Ranking minibinder variants against RsfS

The target was the ribosomal silencing factor RsfS from Zymomonas mobilis subsp. mobilis.

Target sequence: MPAPSSPRKNQTSFDPEMLLKLVTDSLDDDQALEIATIPLAGKSSIADYMVIASGRSSRQVTAMAQKLADRIKAATGYVSKIEGLPAADWVLLDAGDIIIHLFRPEVRSFYNLERMWGFGDESDQPVSQSVLS

Starting binder sequence: SERARRRREDIEEFAEIGRDGKEYREELKAEDERLKKEMGDEAALAIILRKRNKLRKKVRERIQKVIEKYRRR

Structure prediction before any mutation:
């Protein structure tokens, strides 16, 4: 079974939709909150999908990121890059075709990235008292 | 590749934004408690929200610059 010399996945392709399911299943298994998926086709070339989720603590955010990276590597061979440790109030995991952002809830509400990615130029909403935790 | 490296650096900008924002938010929390003690919760709230909205706007502008580099139709 020769390895392909063409695009990065020709011989042992991992379906992008299956990778997305792996990502969302991993986060759900680790009890992530409010998992949001943003398809980037027609919006951005930076990745195929962006996934955003919350953890209840910095420890949970860290654990979710590490478990996700391990599961992606086990399934696909791709070594994800993790940024934002050890603080873990906003962790970014770059899995190539999918970029994952894991937030503490108050940080997620503060930045509200999914509106920026999903709709482009959304009007800003003032920070309310509820975001100040 | 060179394109992949540039993409990587642009994605890492999100991490830098996050670190900068966290540091500033923590400094503002300490200031918030001082303001509340000095002028009461209601008077302090307007100042507190104004500072947070300024920071939020700066952060979102940095993020938008990365988004625009990769925007498609």
């Amino acid at each position: 079974m020769p390895a392909p010399s063409s695009p990065r996945k020709n011989q042992t392709s991992f379906d992008p939709e299956m990778l997305l399911k792996l990502v969302t299943d991993s986060l759900d298994d680790d009890q992530a909150l409010e998992i949001a998926t943003i398809p980037l086709a027609g919006k951005s070339s930076i990745a195929d999908y962006m996934v955003i989720a919350s953890g209840r603590s910095s420890r949970q955010v860290t654990a979710m990121a590490q478990k996700l990276a391990d599961r992606i590597k086990a399934a696909t061979g791709y070594v994800s890059k993790i940024e934002g440790l050890p603080a873990a109030d906003w962790v970014l995991l770059d899995a190539g075709d999918i970029i994952i952002h894991l937030f503490r809830p108050e940080v997620r509400s503060f930045y509200n990235l999914e509106r920026m990615w999903g709709f482009g130029d959304e009007s800003d909403q003032p920070v309310s008292q509820s975001v100040l935790s | 590749s060179e394109r992949a490296r540039r993409r990587r650096e642009d994605i890492e900008e999100f991490a830098e934004i996050g670190r900068d924002g966290k540091e500033y938010r923590e400094e503002l929390k300490a200031e918030d408690e001082r303001l509340k003690k000095e002028m009461g919760d209601e008077a302090a709230l307007a100042i507190i929200l104004r500072k947070r909205n300024k920071l939020r706007k700066k952060v979102r502008e940095r993020i938008q610059k990365v988004i625009e580099k990769y925007r498609r139709r």

All structures and binding effects described here were computed, and none was measured.

The first mutant changed binder Phe14 to Leu. The phenylalanine, on helix 1, had rested against the target's Leu92 and Trp117. The mutant was predicted to bind far better and became the working design. Leucine kept the Leu92 contact and gave up Trp117, while binder Ile63 reached target Trp90. The smaller side chain may have let the helices settle more comfortably onto this hydrophobic surface.

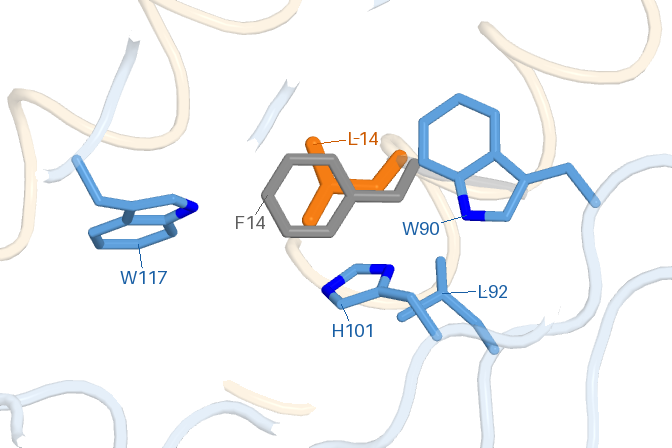
Phe14 to Leu, with the old side chain in gray, the new one in orange, and target Trp90, Leu92, His101 and Trp117 in blue. The close-ups each come from a single predicted structure, whose polar contacts are dashed; the discussion ignores those that don't recur across predictions.

On binder helix 2, Arg60 to Gln replaced a residue that hydrogen-bonded to the backbone of target Tyr111 and Asn112 and touched Met116. Predicted binding hardly moved, so the arginine stayed. Glutamine retained the Tyr111 bond and the Met116 contact, which was apparently enough.

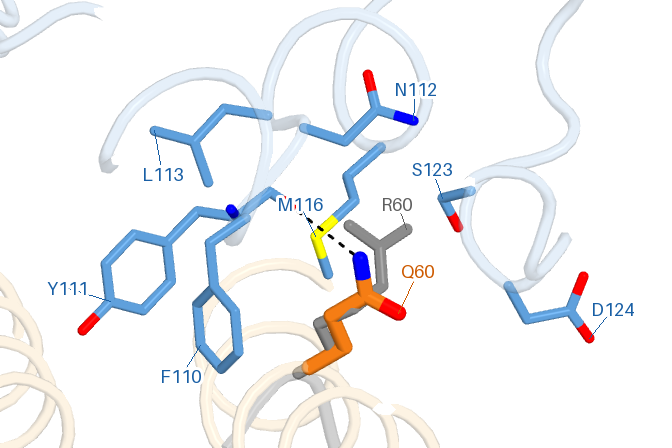
Arg60 to Gln beside target Tyr111, Asn112 and Met116.

Lys57 to Asp reversed the charge at a helix 2 position that had no lasting contact with RsfS. This mutant underperformed in silico and was dropped. The aspartate found no partner either, so direct contacts did not explain the result, though binder Leu45 and Leu49 lost some contact with the target's C-terminal tail.

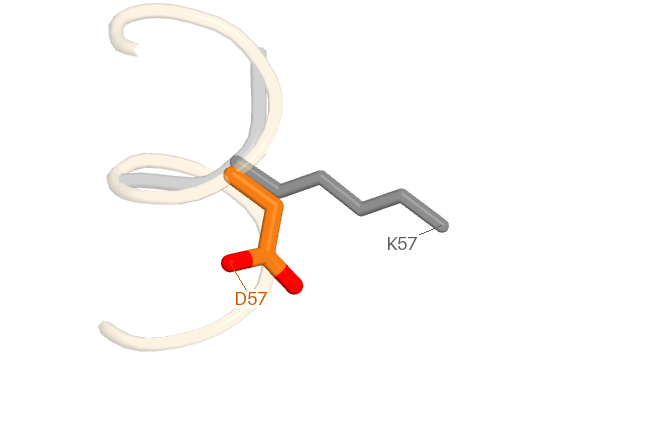
Lys57 to Asp, with no target residue near enough to draw.

The next mutant combined Arg52 to Met, Ile67 to Phe, Arg71 to Ile and Arg72 to Phe, all on helix 2. Arg52 had touched target Leu132, and Ile67 had lain against target Met116 and Trp117. Arg71 had only grazed target Lys43, while Arg72 had run along the target loop from Gly42 to Ser45.

The combination was predicted to bind slightly more tightly, and all four mutations were carried forward. Met52 met target Phe110, Val127 and Val131, and Phe67 added target Ile46 and Met50 to the isoleucine's partners. Contacts at positions 71 and 72 changed little. Broader hydrophobic packing was a plausible cause, but no single mutation could be credited.

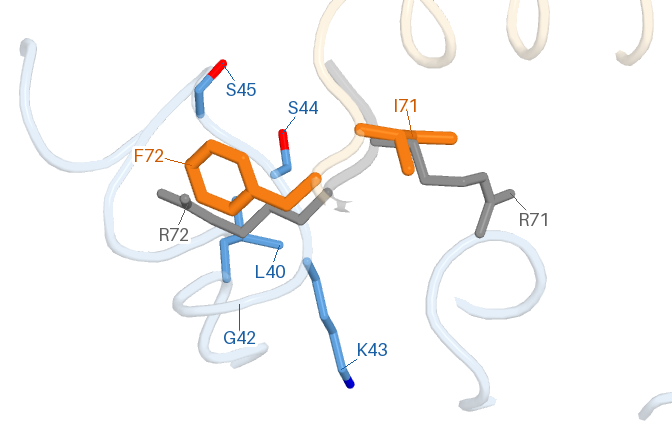
Arg71 to Ile and Arg72 to Phe near target Leu40, Gly42, Lys43, Ser44 and Ser45.

Arg60 to Gln was then tried in this background, where the arginine bonded to the backbone of target Ser109, Phe110 and Tyr111 and formed a salt bridge with Asp124, close to the positively charged Arg115. The mutant performed about equally in silico and was not kept. Glutamine held the Phe110 and Tyr111 bonds and hydrogen-bonded to both Arg115 and Asp124. Relief from repulsion may have offset the lost salt bridge.

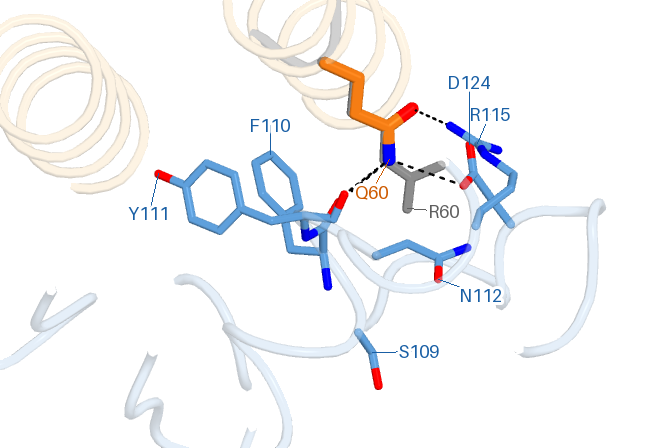
Arg60 to Gln among target Phe110, Tyr111, Arg115 and Asp124.

Arg73 to Gln altered the binder's C-terminal residue, which had no regular partner on the target. Binding was predicted to stay much the same, and the working design stood. The glutamine also stayed clear of RsfS, suggesting that this position contributed little.

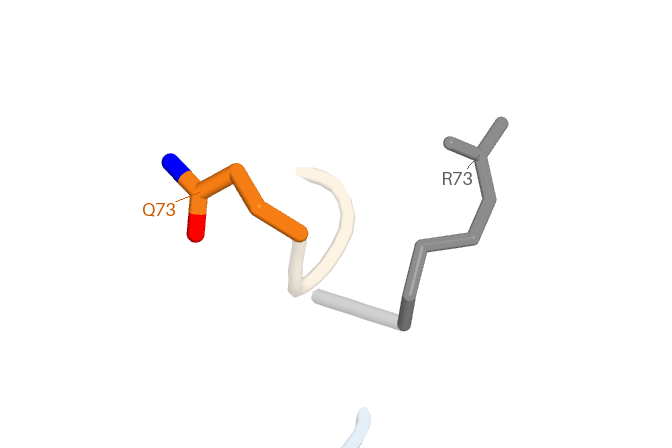
Arg73 to Gln, with the old binder overlaid on the new pose and no target residue close enough to show.

Arg56 to Lys shortened a helix 2 side chain that lay against target Phe110 and Val127 and bonded to the backbone of Gln125. The swap made no appreciable difference to predicted binding and was left out. Lysine preserved those contacts and added a salt bridge to target Asp124. Either long, positive side chain seemed able to do the job.

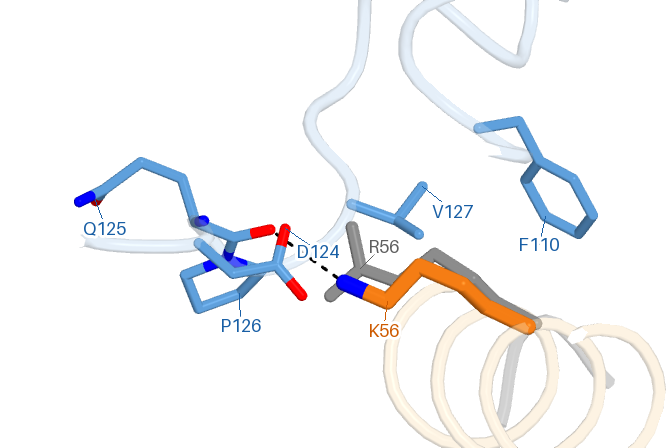
Arg56 to Lys with target Phe110, Asp124, Gln125 and Val127.

Back on helix 1, Asp10 to Phe replaced a residue with no persistent target contact. The mutation was predicted to boost binding and joined the working design. The ring nestled against target Ile46, Met50 and Ile99, and nearby binder Arg3 gained contacts that included a salt bridge to target Asp48. Phenylalanine probably covered a nonpolar patch that a short, charged aspartate could not use.

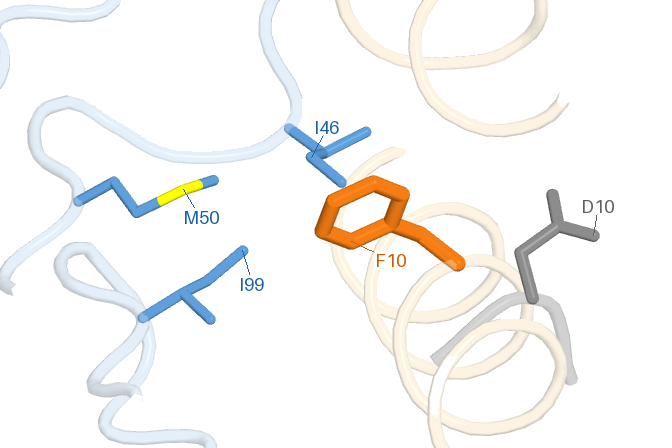
Asp10 to Phe beside target Ile46, Met50 and Ile99.

Lys22 to Ala, Arg60 to Gln, Gln64 to Arg and Arg73 to Gln came as a set. Lys22, on helix 1, had touched target Ala87 and Asp89, and Gln64, on helix 2, target Met116. Arg60 had engaged the target's backbone and Asp124, while Arg73 had been free. The mutant was predicted to bind about as well as the working design and was set aside. Ala22 only brushed the target, as did Gln73, but Gln60 bonded to target Phe110 and Asp124, and Arg64 kept the Met116 contact. The packing of Lys22 looked dispensable, unless another mutation compensated.

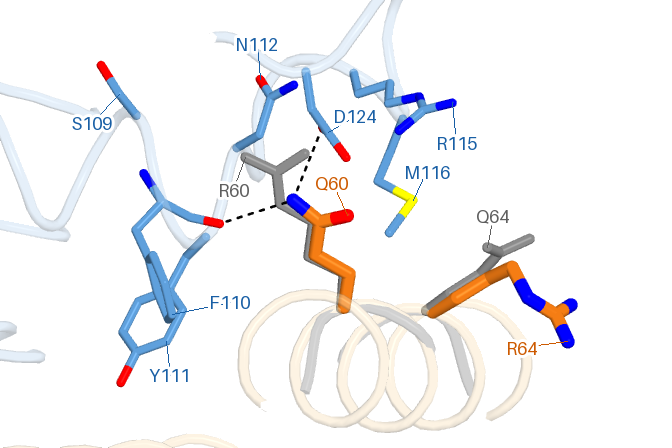
Arg60 to Gln and Gln64 to Arg near target Phe110, Arg115, Met116 and Asp124.

Arg60 to Gln was also tested alone alongside Phe10. Here the arginine had bonded to the backbone of target Ser109 and Phe110, paired with Asp124 and leaned on Arg115. Predicted binding was again level, and arginine remained. Glutamine bonded to target Phe110, Tyr111 and Arg115, suggesting that a neutral hydrogen-bonding group could stand in for the charge.

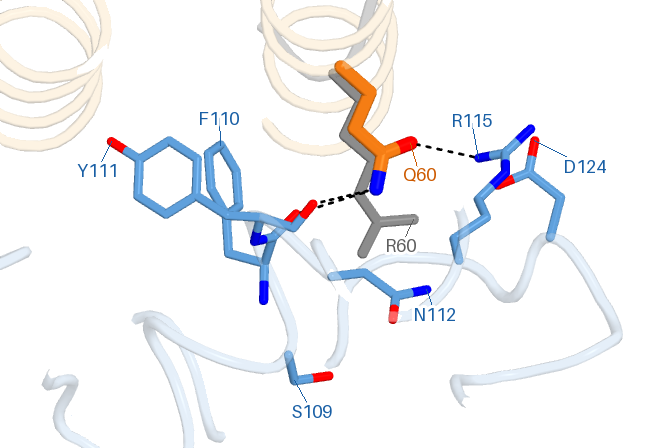
Arg60 to Gln with target Ser109, Phe110, Tyr111 and Arg115.

Another mutant grouped Glu13 to Ala, Lys22 to His, Arg60 to Gln and Arg73 to Gln. Glu13, on helix 1, and Arg73 had lacked stable partners, Lys22 had sat on target Ala87 and Asp89, and Arg60 had made the contacts just described. In silico this was roughly a tie, so none was adopted. His22 kept the lysine's partners and hydrogen-bonded to Asp89, and Gln60 bonded to the target backbone. Ala13 remained off the interface and Gln73 skimmed target Lys43. The changes appeared either peripheral or adequate as substitutes.

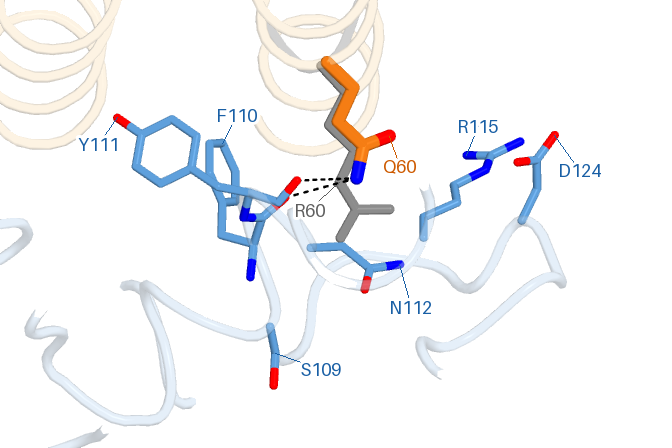
Arg60 to Gln next to target Phe110, Tyr111 and Asp124.

Arg3 to Met, near the start of helix 1, replaced a residue that touched target Ile46 and Ala47 and formed salt bridges with Asp48 and Asp97. The mutant was predicted to bind about as tightly as before and was not retained. Methionine rested on target Ser45 and Ile46. The salt bridges may have been worth little, as is common where water competes for the charges.

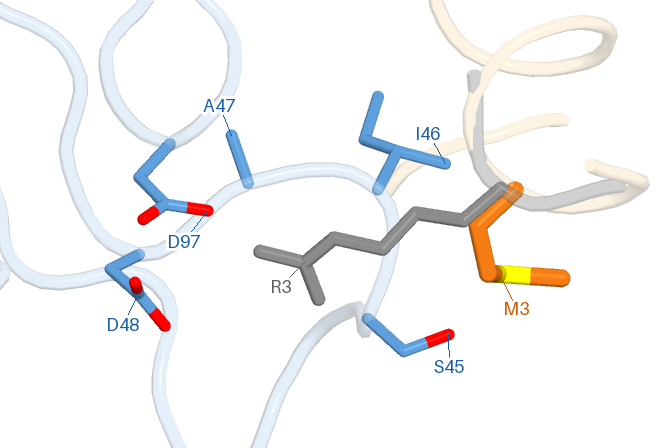
Arg3 to Met near target Ser45, Ile46, Asp48 and Asp97.

Arg7 to Met, Gly18 to Trp and Arg25 to His on helix 1 were then combined with Arg60 to Tyr. Arg7 had paired with target Asp94 and bonded to the backbone of Ile46 and Gly96. Gly18 had scarcely reached target Asp89, Trp90 and Tyr111. Arg25 and Arg60 had formed salt bridges with target Asp89 and Asp124, respectively.

This mutant was predicted to bind far worse and was discarded. Trp18 made new contacts with target Asp89, Trp90, Val107 and Tyr111. Met7, His25 and Tyr60 all still touched RsfS, but the arginines' salt bridges and original backbone bonds were gone. Those losses, or crowding by the tryptophan, could have been responsible.

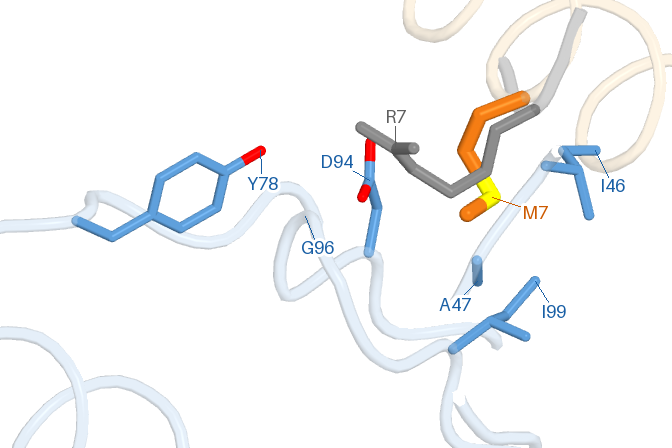
Arg7 to Met among target Ile46, Asp94, Gly96 and Ile99.

Ile11 to Arg, Glu12 to Asp, Arg25 to Glu and Phe67 to Tyr formed another set. On helix 1, Ile11 had covered target Glu83, Leu92, Asp94 and Ile99, Glu12 had paired with target Lys81, and Arg25 with target Asp89. Phe67 had sat among target Met50, Leu113, Met116 and Trp117.

The set was predicted to diminish binding greatly and was rejected. The binder shifted on the target. Arg11 gained salt bridges to target Glu83 and Asp94 but lost Ile99, Asp12 no longer paired with target Lys81, and Glu25 lost steady contact altogether. Tyr67 bonded to target His101 while losing Leu113 and Met116. Polar groups in hydrophobic sites and a negative charge near target Asp89 were both plausible causes, and could not be separated.

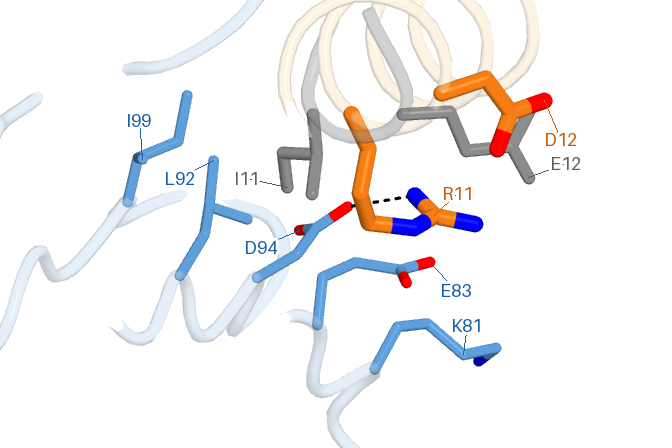
Ile11 to Arg and Glu12 to Asp with target Lys81, Glu83, Leu92, Asp94 and Ile99.

Arg7 to Met by itself removed the side chain that paired with target Asp94 and bonded to the backbone of Ile46 and Gly96. The mutant was predicted to bind slightly more weakly, so Arg7 stayed. Methionine lay against target Ile46, Asp94 and Ile99 without those polar bonds, which likely explained the cost. So small a loss suggested that this mutation alone did not account for the large drop in the earlier combination.

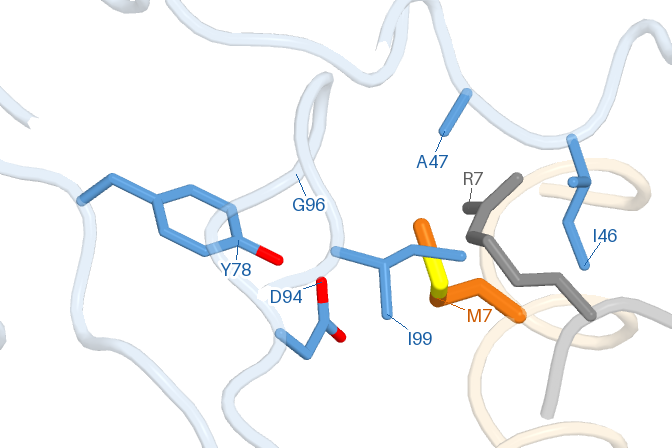
Arg7 to Met beside target Ile46, Asp94, Gly96 and Ile99.

The best design overall carried Phe14 to Leu, Arg52 to Met, Ile67 to Phe, Arg71 to Ile, Arg72 to Phe and Asp10 to Phe. It was predicted to bind far better than the start, with a confidently modelled interface.

Final binder sequence: SERARRRREFIEELAEIGRDGKEYREELKAEDERLKKEMGDEAALAIILRKMNKLRKKVRERIQKVFEKYIFR

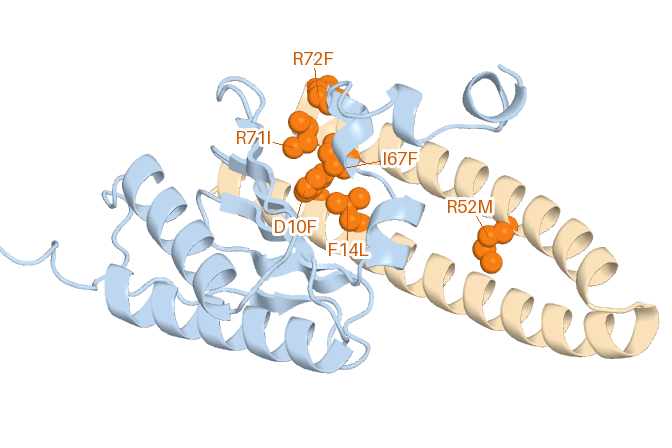
The whole final complex, with the target in pale blue, the binder in pale orange and side chains that differ from the start as orange spheres.

Against RsfS, the predictions favored hydrophobic side chains sized to their sites. On binder helix 1, the clearest cases were leucine rather than phenylalanine at position 14, over target Trp90 and Leu92, and phenylalanine at position 10, over target Ile46, Met50 and Ile99, with binder Ile11 alongside. On helix 2, Met52, Leu55, Arg56 and Val59 gathered around target Phe110, while Ile63 and Phe67 covered the surface around target Leu113. Binder Ile71 ended up on target Leu40 and Ile46, and Phe72 on target Met116 and Trp117, although their partners varied between models. The helix 2 mutations were supported only as a group.

Among polar positions, the predictions modestly favored arginine at position 7, facing target Asp94. They accepted arginine or glutamine at 60, arginine or lysine at 56, and arginine or methionine at 3. They argued against aspartate at 57, and strongly against the combinations that removed Arg25 while either adding bulk at 18 and stripping other arginines, or placing polar groups at 11 and 67.